Engineering an antibody Fv against an ATP synthase subunit

The target is the ATP synthase F1 complex delta/epsilon subunit N-terminal domain-containing protein from Actinomycetaceae.

Target sequence: MSKRLSIEVVNRTSTLWEGEADYVSIPALDGRLGVLPGRQPVLAVLNTGNVEVRGADPGGEVNISVSGGFASVDDDFVTVVVDEGTVI

Starting Fv, numbered sequentially along each chain: VH: QVHLVQSGSELKKPGASVKVSCKASGYTFTDLLMKWVRQAPGQGLEWMGWIDPETGEPAYAQGFTGRFVFSLDTSVDTAFLEISSLKTEDTGIYYCATPDPSLNPFLRYSLYLLDVWGRGTLVTVSS VL: QSVLTQPPSASGTPGQSVNISCSGSSSNKGRGFVYWYQQLPGTAPKLLIYRNSQRPSGVPDRFSGSKSDTSASLAISGLRSEDEADYYCATVDFKENTLLFGGGTKLTVL

Computed backbone of the complex, before any changes:
């Protein structure tokens, strides 16, 4: 059984995207943060850029344009809270 | 500890109005959206929508955009649901609900996570 | 219009296991999380499972959730009489930006 990430991308009033995936790349202030299952906990401040999700079903890849916010990674759960965002 | 205390049961005639209250405690009231869920007798759960205590902005699910009004009194950390021109099909239990911010700080942003519920207010509309 | 389908009833005996299914087009293909709520008779619903498989503090580990591409399942092992309740799945309706509940499953413990 392969492990998957559970990912939620939200602002205060909307869920922009949520689901399972194999990998996500997050545009953190210190550089892009790549997340695979099993990653140690991290809390990052977002830069403007794209959240890039791979292995999502269907289509395999999802890109979400974001500006401002935070990302939390813990126990294969990824929560991305954005000021603004759009699924591309 | 997060608590939501709802007002008592209401018995109304068709055409009347009712106002249900939901008093919040144990968290900063403006931090979380207040959600409303209906349950008709013997039926399942139905999402009604939410109100944002920070801005006062409500959002209503389809079917609740007319006679149903969400409002607030932030001076007493209380949310309200008002139903006007009551119909017999409005009979049901009305719940307020919100995330529990103590679970994980970021789960409070999960709009549809309902882990703290009021006990519900039964509204009976009978001729 | 999206619909979450649950069996209207389920049953088991104390000590057995039961699975309650939840299926619908809006939960397909890896998108969206499934939430489960337990409603004991005469009480408010209680969050049982969130994000497909996570248990809030205070929910026993004999409750477990899983999700595949086409459906989700709530498993209850070691059934007890106090598990007799209605169980609701829910998922986000992204088109309407709302929460969609299943019709509920009445679990009887015999």

The structures are computed, and every statement about binding rests on how their interfaces score, not on measurement.

The first mutant is H:W50F/H:S110A (H: and L: mark the binder's heavy and light chains; target residues have no prefix). H:W50, in CDR-H2, rests against T13, and H:S110, in CDR-H3, hydrogen-bonds to E8. Predicted binding is essentially unchanged, so neither swap is kept. Phenylalanine still covers T13, now joined by H:L33, which may offset the hydrogen bond that alanine cannot make.

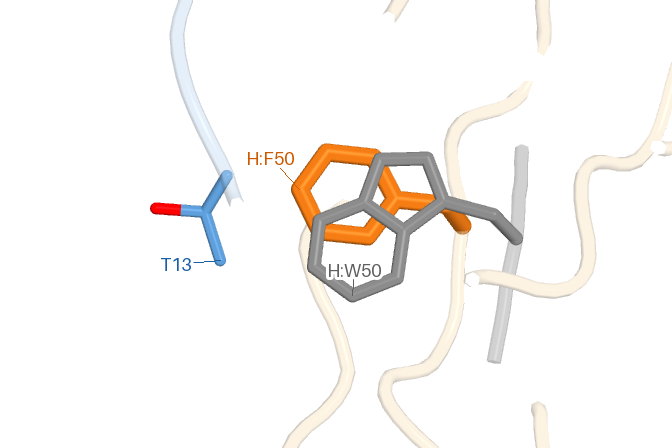
H:W50F beside T13, with the old side chain gray, the new one orange and target residues blue. These views use one predicted model apiece and draw its polar contacts as dashes; a bond that most other predictions lack is treated as absent in the text.

H:W50R replaces the same ring over T13 with a flexible, charged side chain. This mutant ranks about level with the start and is set aside. Arginine hydrogen-bonds to the T13 backbone, while H:T30, H:D31 and H:E54 lose contacts with R12. The position appears to tolerate quite different ways of meeting T13.

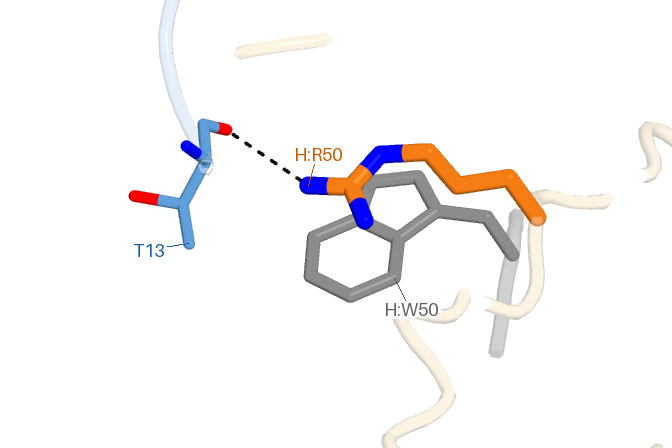
H:W50R with target residue T13.

H:S110T/H:L111W enlarges two CDR-H3 neighbors, the serine bonded to E8 and a leucine lying against T13 and S14. The model finds binding no more or less likely, and the start remains the running best. Tryptophan keeps the leucine's contacts and adds hydrogen bonds to T15 and the S14 backbone, but threonine only grazes E8 and the light chain loosens around E18 and G19. Gains and losses may cancel.

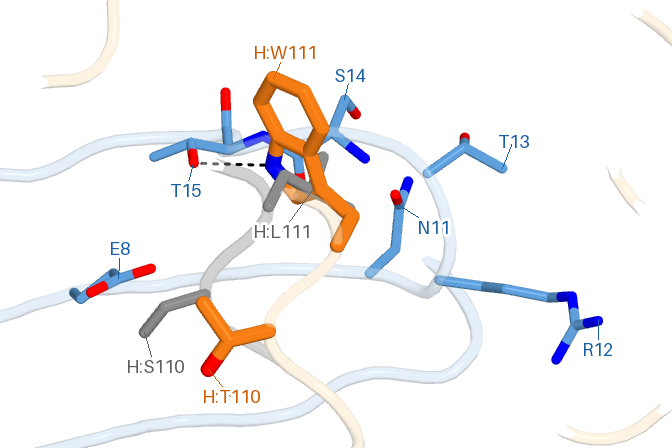
H:L111W and H:S110T with E8 and the stretch from N11 to T15.

H:T30Q/L:F33E alters both chains. H:T30, in CDR-H1, makes a backbone hydrogen bond to R12. L:F33, in CDR-L1, spreads across the strand residues S6, I7, E8, E18 and G19 and also makes a backbone hydrogen bond to E18. Predicted binding is sharply reduced, and the pair is rejected. The model cannot place this mutant reliably. Trading a broad ring for a negative charge between two glutamates is a plausible cause, though the swaps are not tested apart.

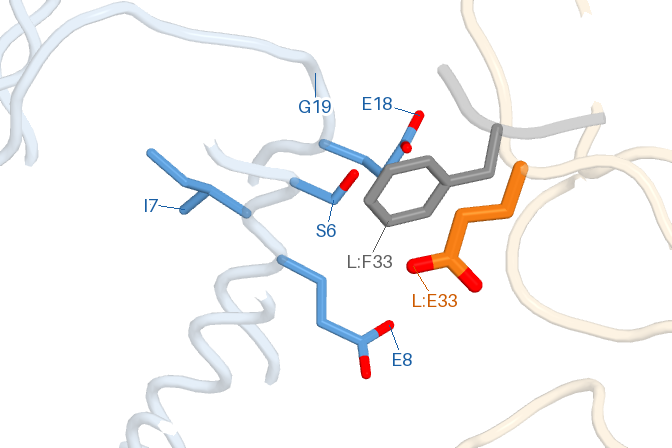
L:F33E with S6, I7, E8, E18 and G19.

L:G32K/L:F33T changes that phenylalanine together with the preceding glycine, whose backbone bonds to the backbone of E18. The result is a poorer predicted binder and is dropped. Lysine finds no stable partner, threonine makes just a hydrogen bond to E18, and H:S110 releases E8. A small polar side chain probably cannot replace the ring's coverage, and the loop may also miss glycine's flexibility.

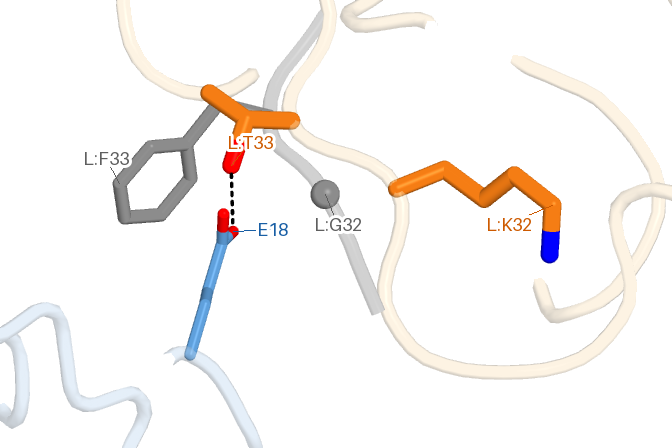
L:F33T and L:G32K near E18, with the old binder laid onto the new pose.

H:S110T, now alone, adds a methyl group to the serine that bonds to E8. This mutant is predicted to bind more tightly and becomes the running best. Threonine keeps the hydrogen bond and also presses against E8, a likely source of the gain. Elsewhere, the framework residue L:K67 forms a salt bridge with D57 and L:F94 reaches W17, although L:G32 loses its bond to E18. In hindsight, H:L111W seems to have masked this benefit.

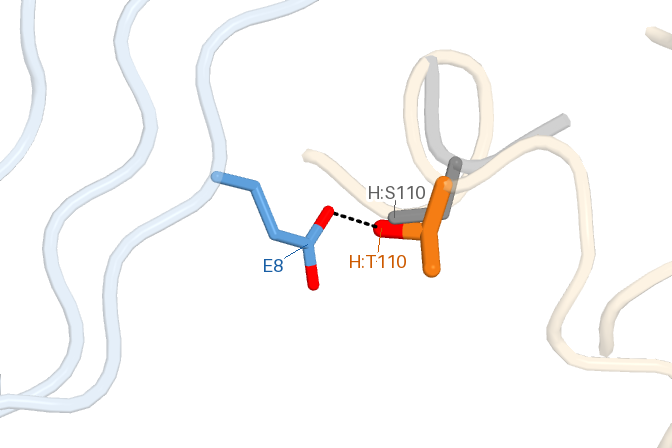
H:S110T with target residue E8.

L:F33H/L:F94H exchanges two phenylalanines for histidines. L:F33 now covers S6, I7, E18 and G19, while L:F94, in CDR-L3, lies against T15, W17 and E18. The mutant ranks lower than the running best and is discarded. H:S110T therefore stays as the only change. Histidine adds hydrogen bonds to S6 and E8 from L:33 and to E18 from L:94, but contacts with I7, G19 and W17 disappear, as do the L:K67 salt bridge and the bonds from L:N97. These surfaces seem to favor nonpolar coverage over extra hydrogen bonds.

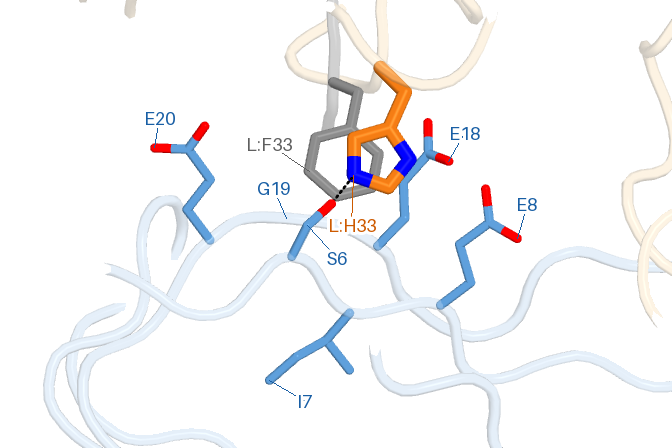
L:F33H with S6 to E8 and E18 to E20.

H:L33V shortens a CDR-H1 leucine that only brushes R12 and T13. By the model, binding becomes much less likely, so leucine stays. Valine brushes the same residues, and its own contacts do not explain the drop. H:L111 leaves S14, L:F94 leaves W17 and the D57 salt bridge opens, hinting that the leucine supports the surrounding loops.

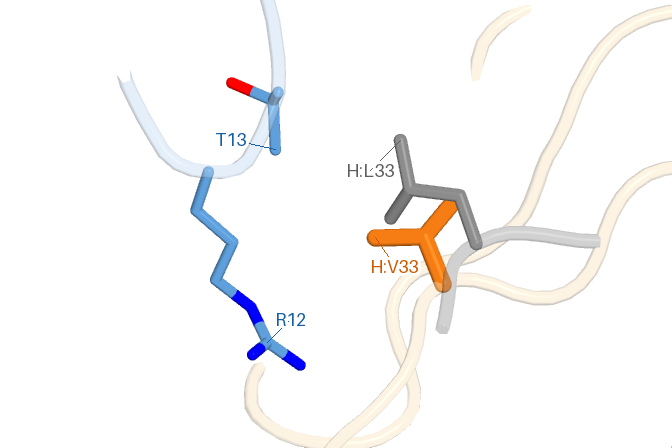
H:L33V with R12 and T13.

L:Y35F/L:N97D modifies two polar contacts. L:Y35, in CDR-L1, hydrogen-bonds to E18, and L:N97, in CDR-L3, to S14 and the T13 backbone. This is a far poorer predicted binder and is not kept. The pose shifts, and neither new residue holds a lasting contact. Phenylalanine lacks the hydroxyl, and aspartate replaces a hydrogen-bond donor with a negative charge near an acidic surface; either could be responsible.

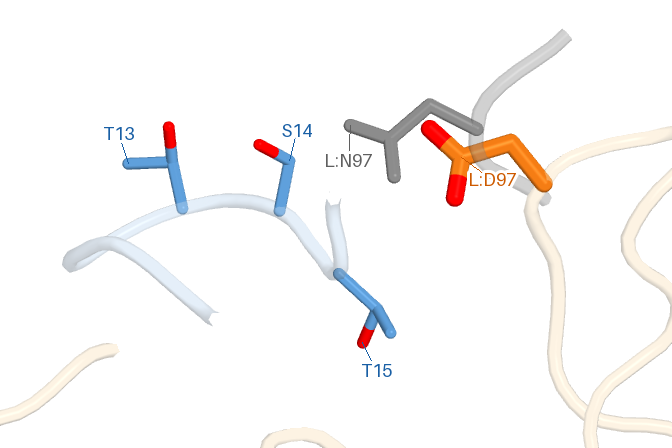
L:N97D with T13, S14 and T15.

L:Q54R puts a positive charge in CDR-L2, where glutamine leans on F77. Predicted binding is reduced, and glutamine is retained. Arginine forms a salt bridge with D75 and bonds to its backbone, but the F77 contact, the L:K67 bridge to D57 and the L:N97 bond to S14 are lost. The new ion pair apparently does not repay these losses.

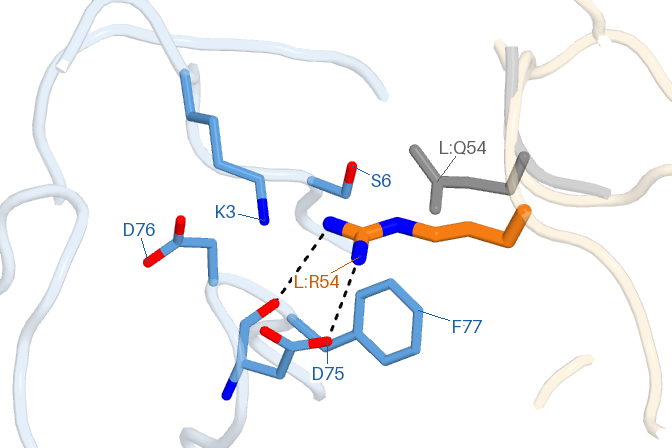
L:Q54R with K3, S6, D75, D76 and F77.

H:L32F enlarges a CDR-H1 leucine at the fringe of R12. The mutant is predicted to bind more weakly and is left behind. The ring makes no consistent target contact, and L:N97 loses its bond to S14. The contacts say little about why, though the added bulk may disturb the loop.

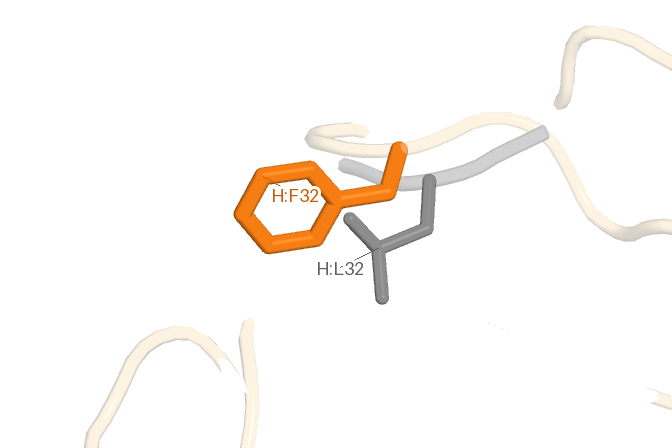
H:L32F, with no target residue close enough to be drawn.

H:Y109S removes a CDR-H3 ring that sits against the hydrophobic strand residues V10, F70 and V81. It ranks lower, so tyrosine stays. Of the three, serine reaches only V81, and L:N97 loses its bond to the T13 backbone. This patch probably needs a large side chain to bury it.

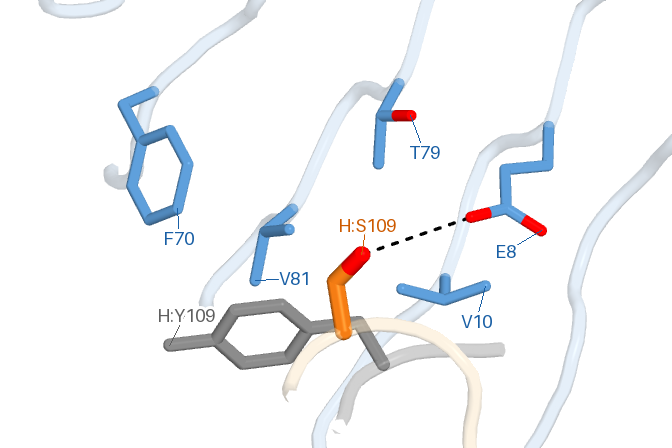
H:Y109S with E8, V10, F70, T79 and V81.

H:Y112R/L:R31Y changes two lightly engaged residues, a CDR-H3 tyrosine skimming T15 and a CDR-L1 arginine skimming P58. Predicted binding is improved, and both swaps join H:S110T in the running best. H:R112 forms a salt bridge with E8 as H:T110 gives up its hydrogen bond there, and H:Y109 gains contact with R12. L:Y31 remains peripheral, and L:Q54 leaves F77. Pairing the charge on E8 is the likeliest explanation, but neither swap is isolated.

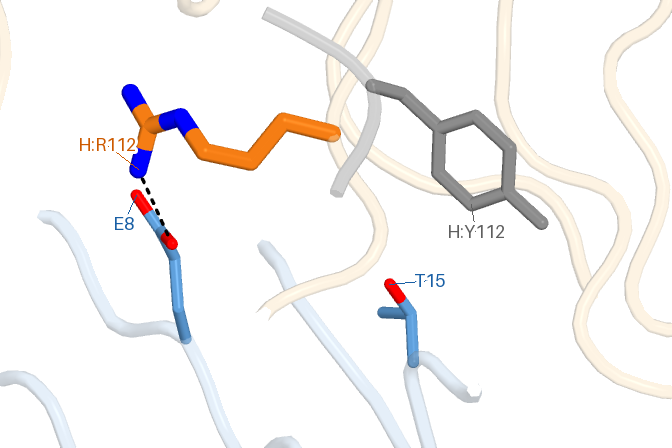
H:Y112R with E8 and T15.

H:N104Y/H:L111F brings two rings into CDR-H3. In the running best, H:N104 hydrogen-bonds to T79, and H:L111 is only loosely in touch with T13 and T15. The model makes this mutant more likely to bind, and both swaps are carried forward. H:Y104 has no persistent target contact, whereas H:F111 settles against T13 and S14 and pairs its backbone with that of N11. L:N97 also bonds to the T15 backbone. A closer fit along this stretch may explain the gain, although the tyrosine could contribute indirectly, and tryptophan at H:111 gave no net gain in an earlier background.

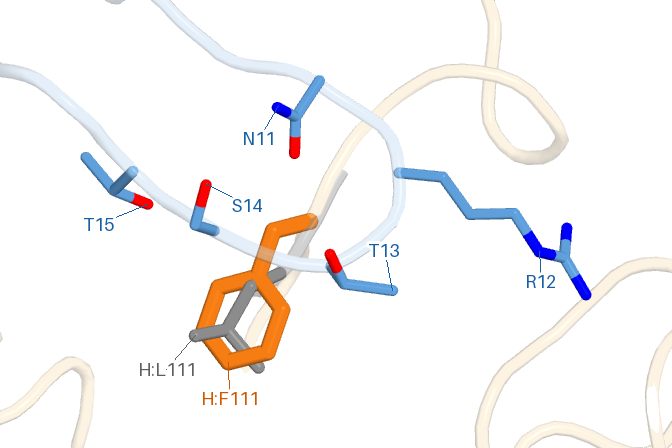
H:L111F with the stretch from N11 to T15.

H:T110S/L:Y31Q revisits two positions changed earlier. H:T110 now rests on V10, and L:Y31 lies at the edge of D57 and P58. The mutant ranks far lower, and the running best stands. Serine still meets V10 and glutamine still skims P58, but L:Y35 loses its bond to E18 and L:N52 its bond to E20. The direction agrees with the earlier preference for threonine, yet local contacts do not account for so large a fall, and either swap may contribute.

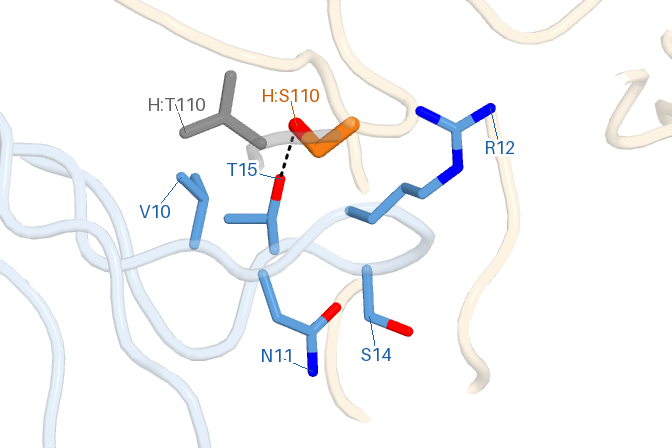
H:T110S with V10, N11, R12, S14 and T15, with the old binder laid onto the new pose.

H:L32I/L:G32N alters the leucine bordering R12 and the glycine lying near E18, G19, D57 and P58. Binding is predicted to be much weaker, and neither swap is adopted. Both new residues touch the target only faintly, while L:Y35, L:N52 and L:K67 lose their links to E18, E20 and D57. Asparagine may crowd a spot suited to glycine, or isoleucine may reshape CDR-H1; the pair does not distinguish these.

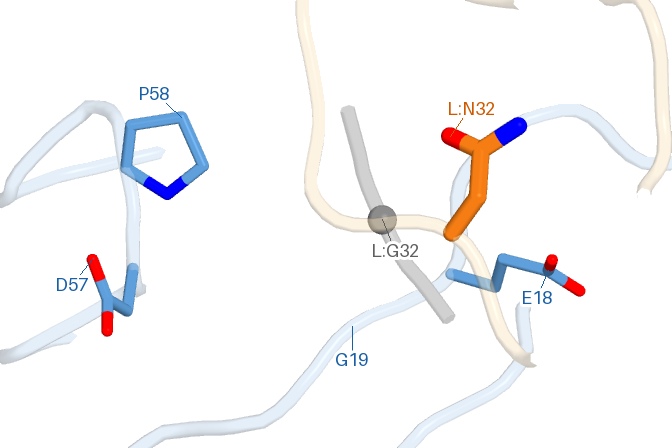
L:G32N with E18, G19, D57 and P58.

The overall best design carries H:N104Y/H:S110T/H:L111F/H:Y112R/L:R31Y. It is a far better predicted binder than the start, and its interface is modelled with confidence.

Final Fv: VH: QVHLVQSGSELKKPGASVKVSCKASGYTFTDLLMKWVRQAPGQGLEWMGWIDPETGEPAYAQGFTGRFVFSLDTSVDTAFLEISSLKTEDTGIYYCATPDPSLYPFLRYTFRLLDVWGRGTLVTVSS VL: QSVLTQPPSASGTPGQSVNISCSGSSSNKGYGFVYWYQQLPGTAPKLLIYRNSQRPSGVPDRFSGSKSDTSASLAISGLRSEDEADYYCATVDFKENTLLFGGGTKLTVL

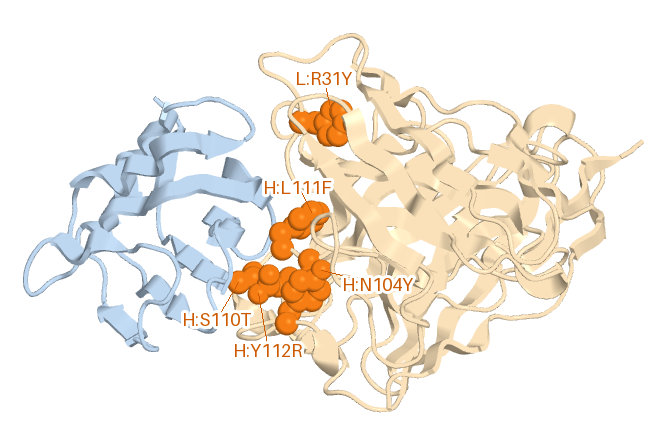
The final complex, with the target pale blue, the binder pale orange and the side chains that differ from the start as orange spheres.

On this target, the predictions favor nonpolar coverage of the strands, bordered by well-placed polar partners. Aromatic side chains supply the coverage: L:F33 over S6, I7, E18 and G19, L:F94 over T15, W17 and E18, H:Y109 at V81, and H:F106, never varied, over F70, S72 and T79. Threonine is preferred to serine at H:110. The target loop at R12 and T13 is held by backbone hydrogen bonds, by H:F111 and by salt bridges from H:D52 and H:E54, while H:50 accepts several side chains. The acidic residues are best met by positive charges or hydrogen-bond donors, with H:R112 at E8, L:K67 at D57, L:Y35 at E18 and L:N52 at E20. L:N97 supplies bonds to the T13 and T15 backbone.

The predictions disfavor small or polar replacements for the rings at L:F33, L:F94 and H:Y109, new negative charges near the target's glutamates, and reaching for D75 from L:54. They also favor keeping H:L32, H:L33 and L:G32, since every mutant that changes one of them ranks lower despite how little they touch the target. Much of this evidence comes from paired swaps, so it supports the overall pattern more firmly than any single residue.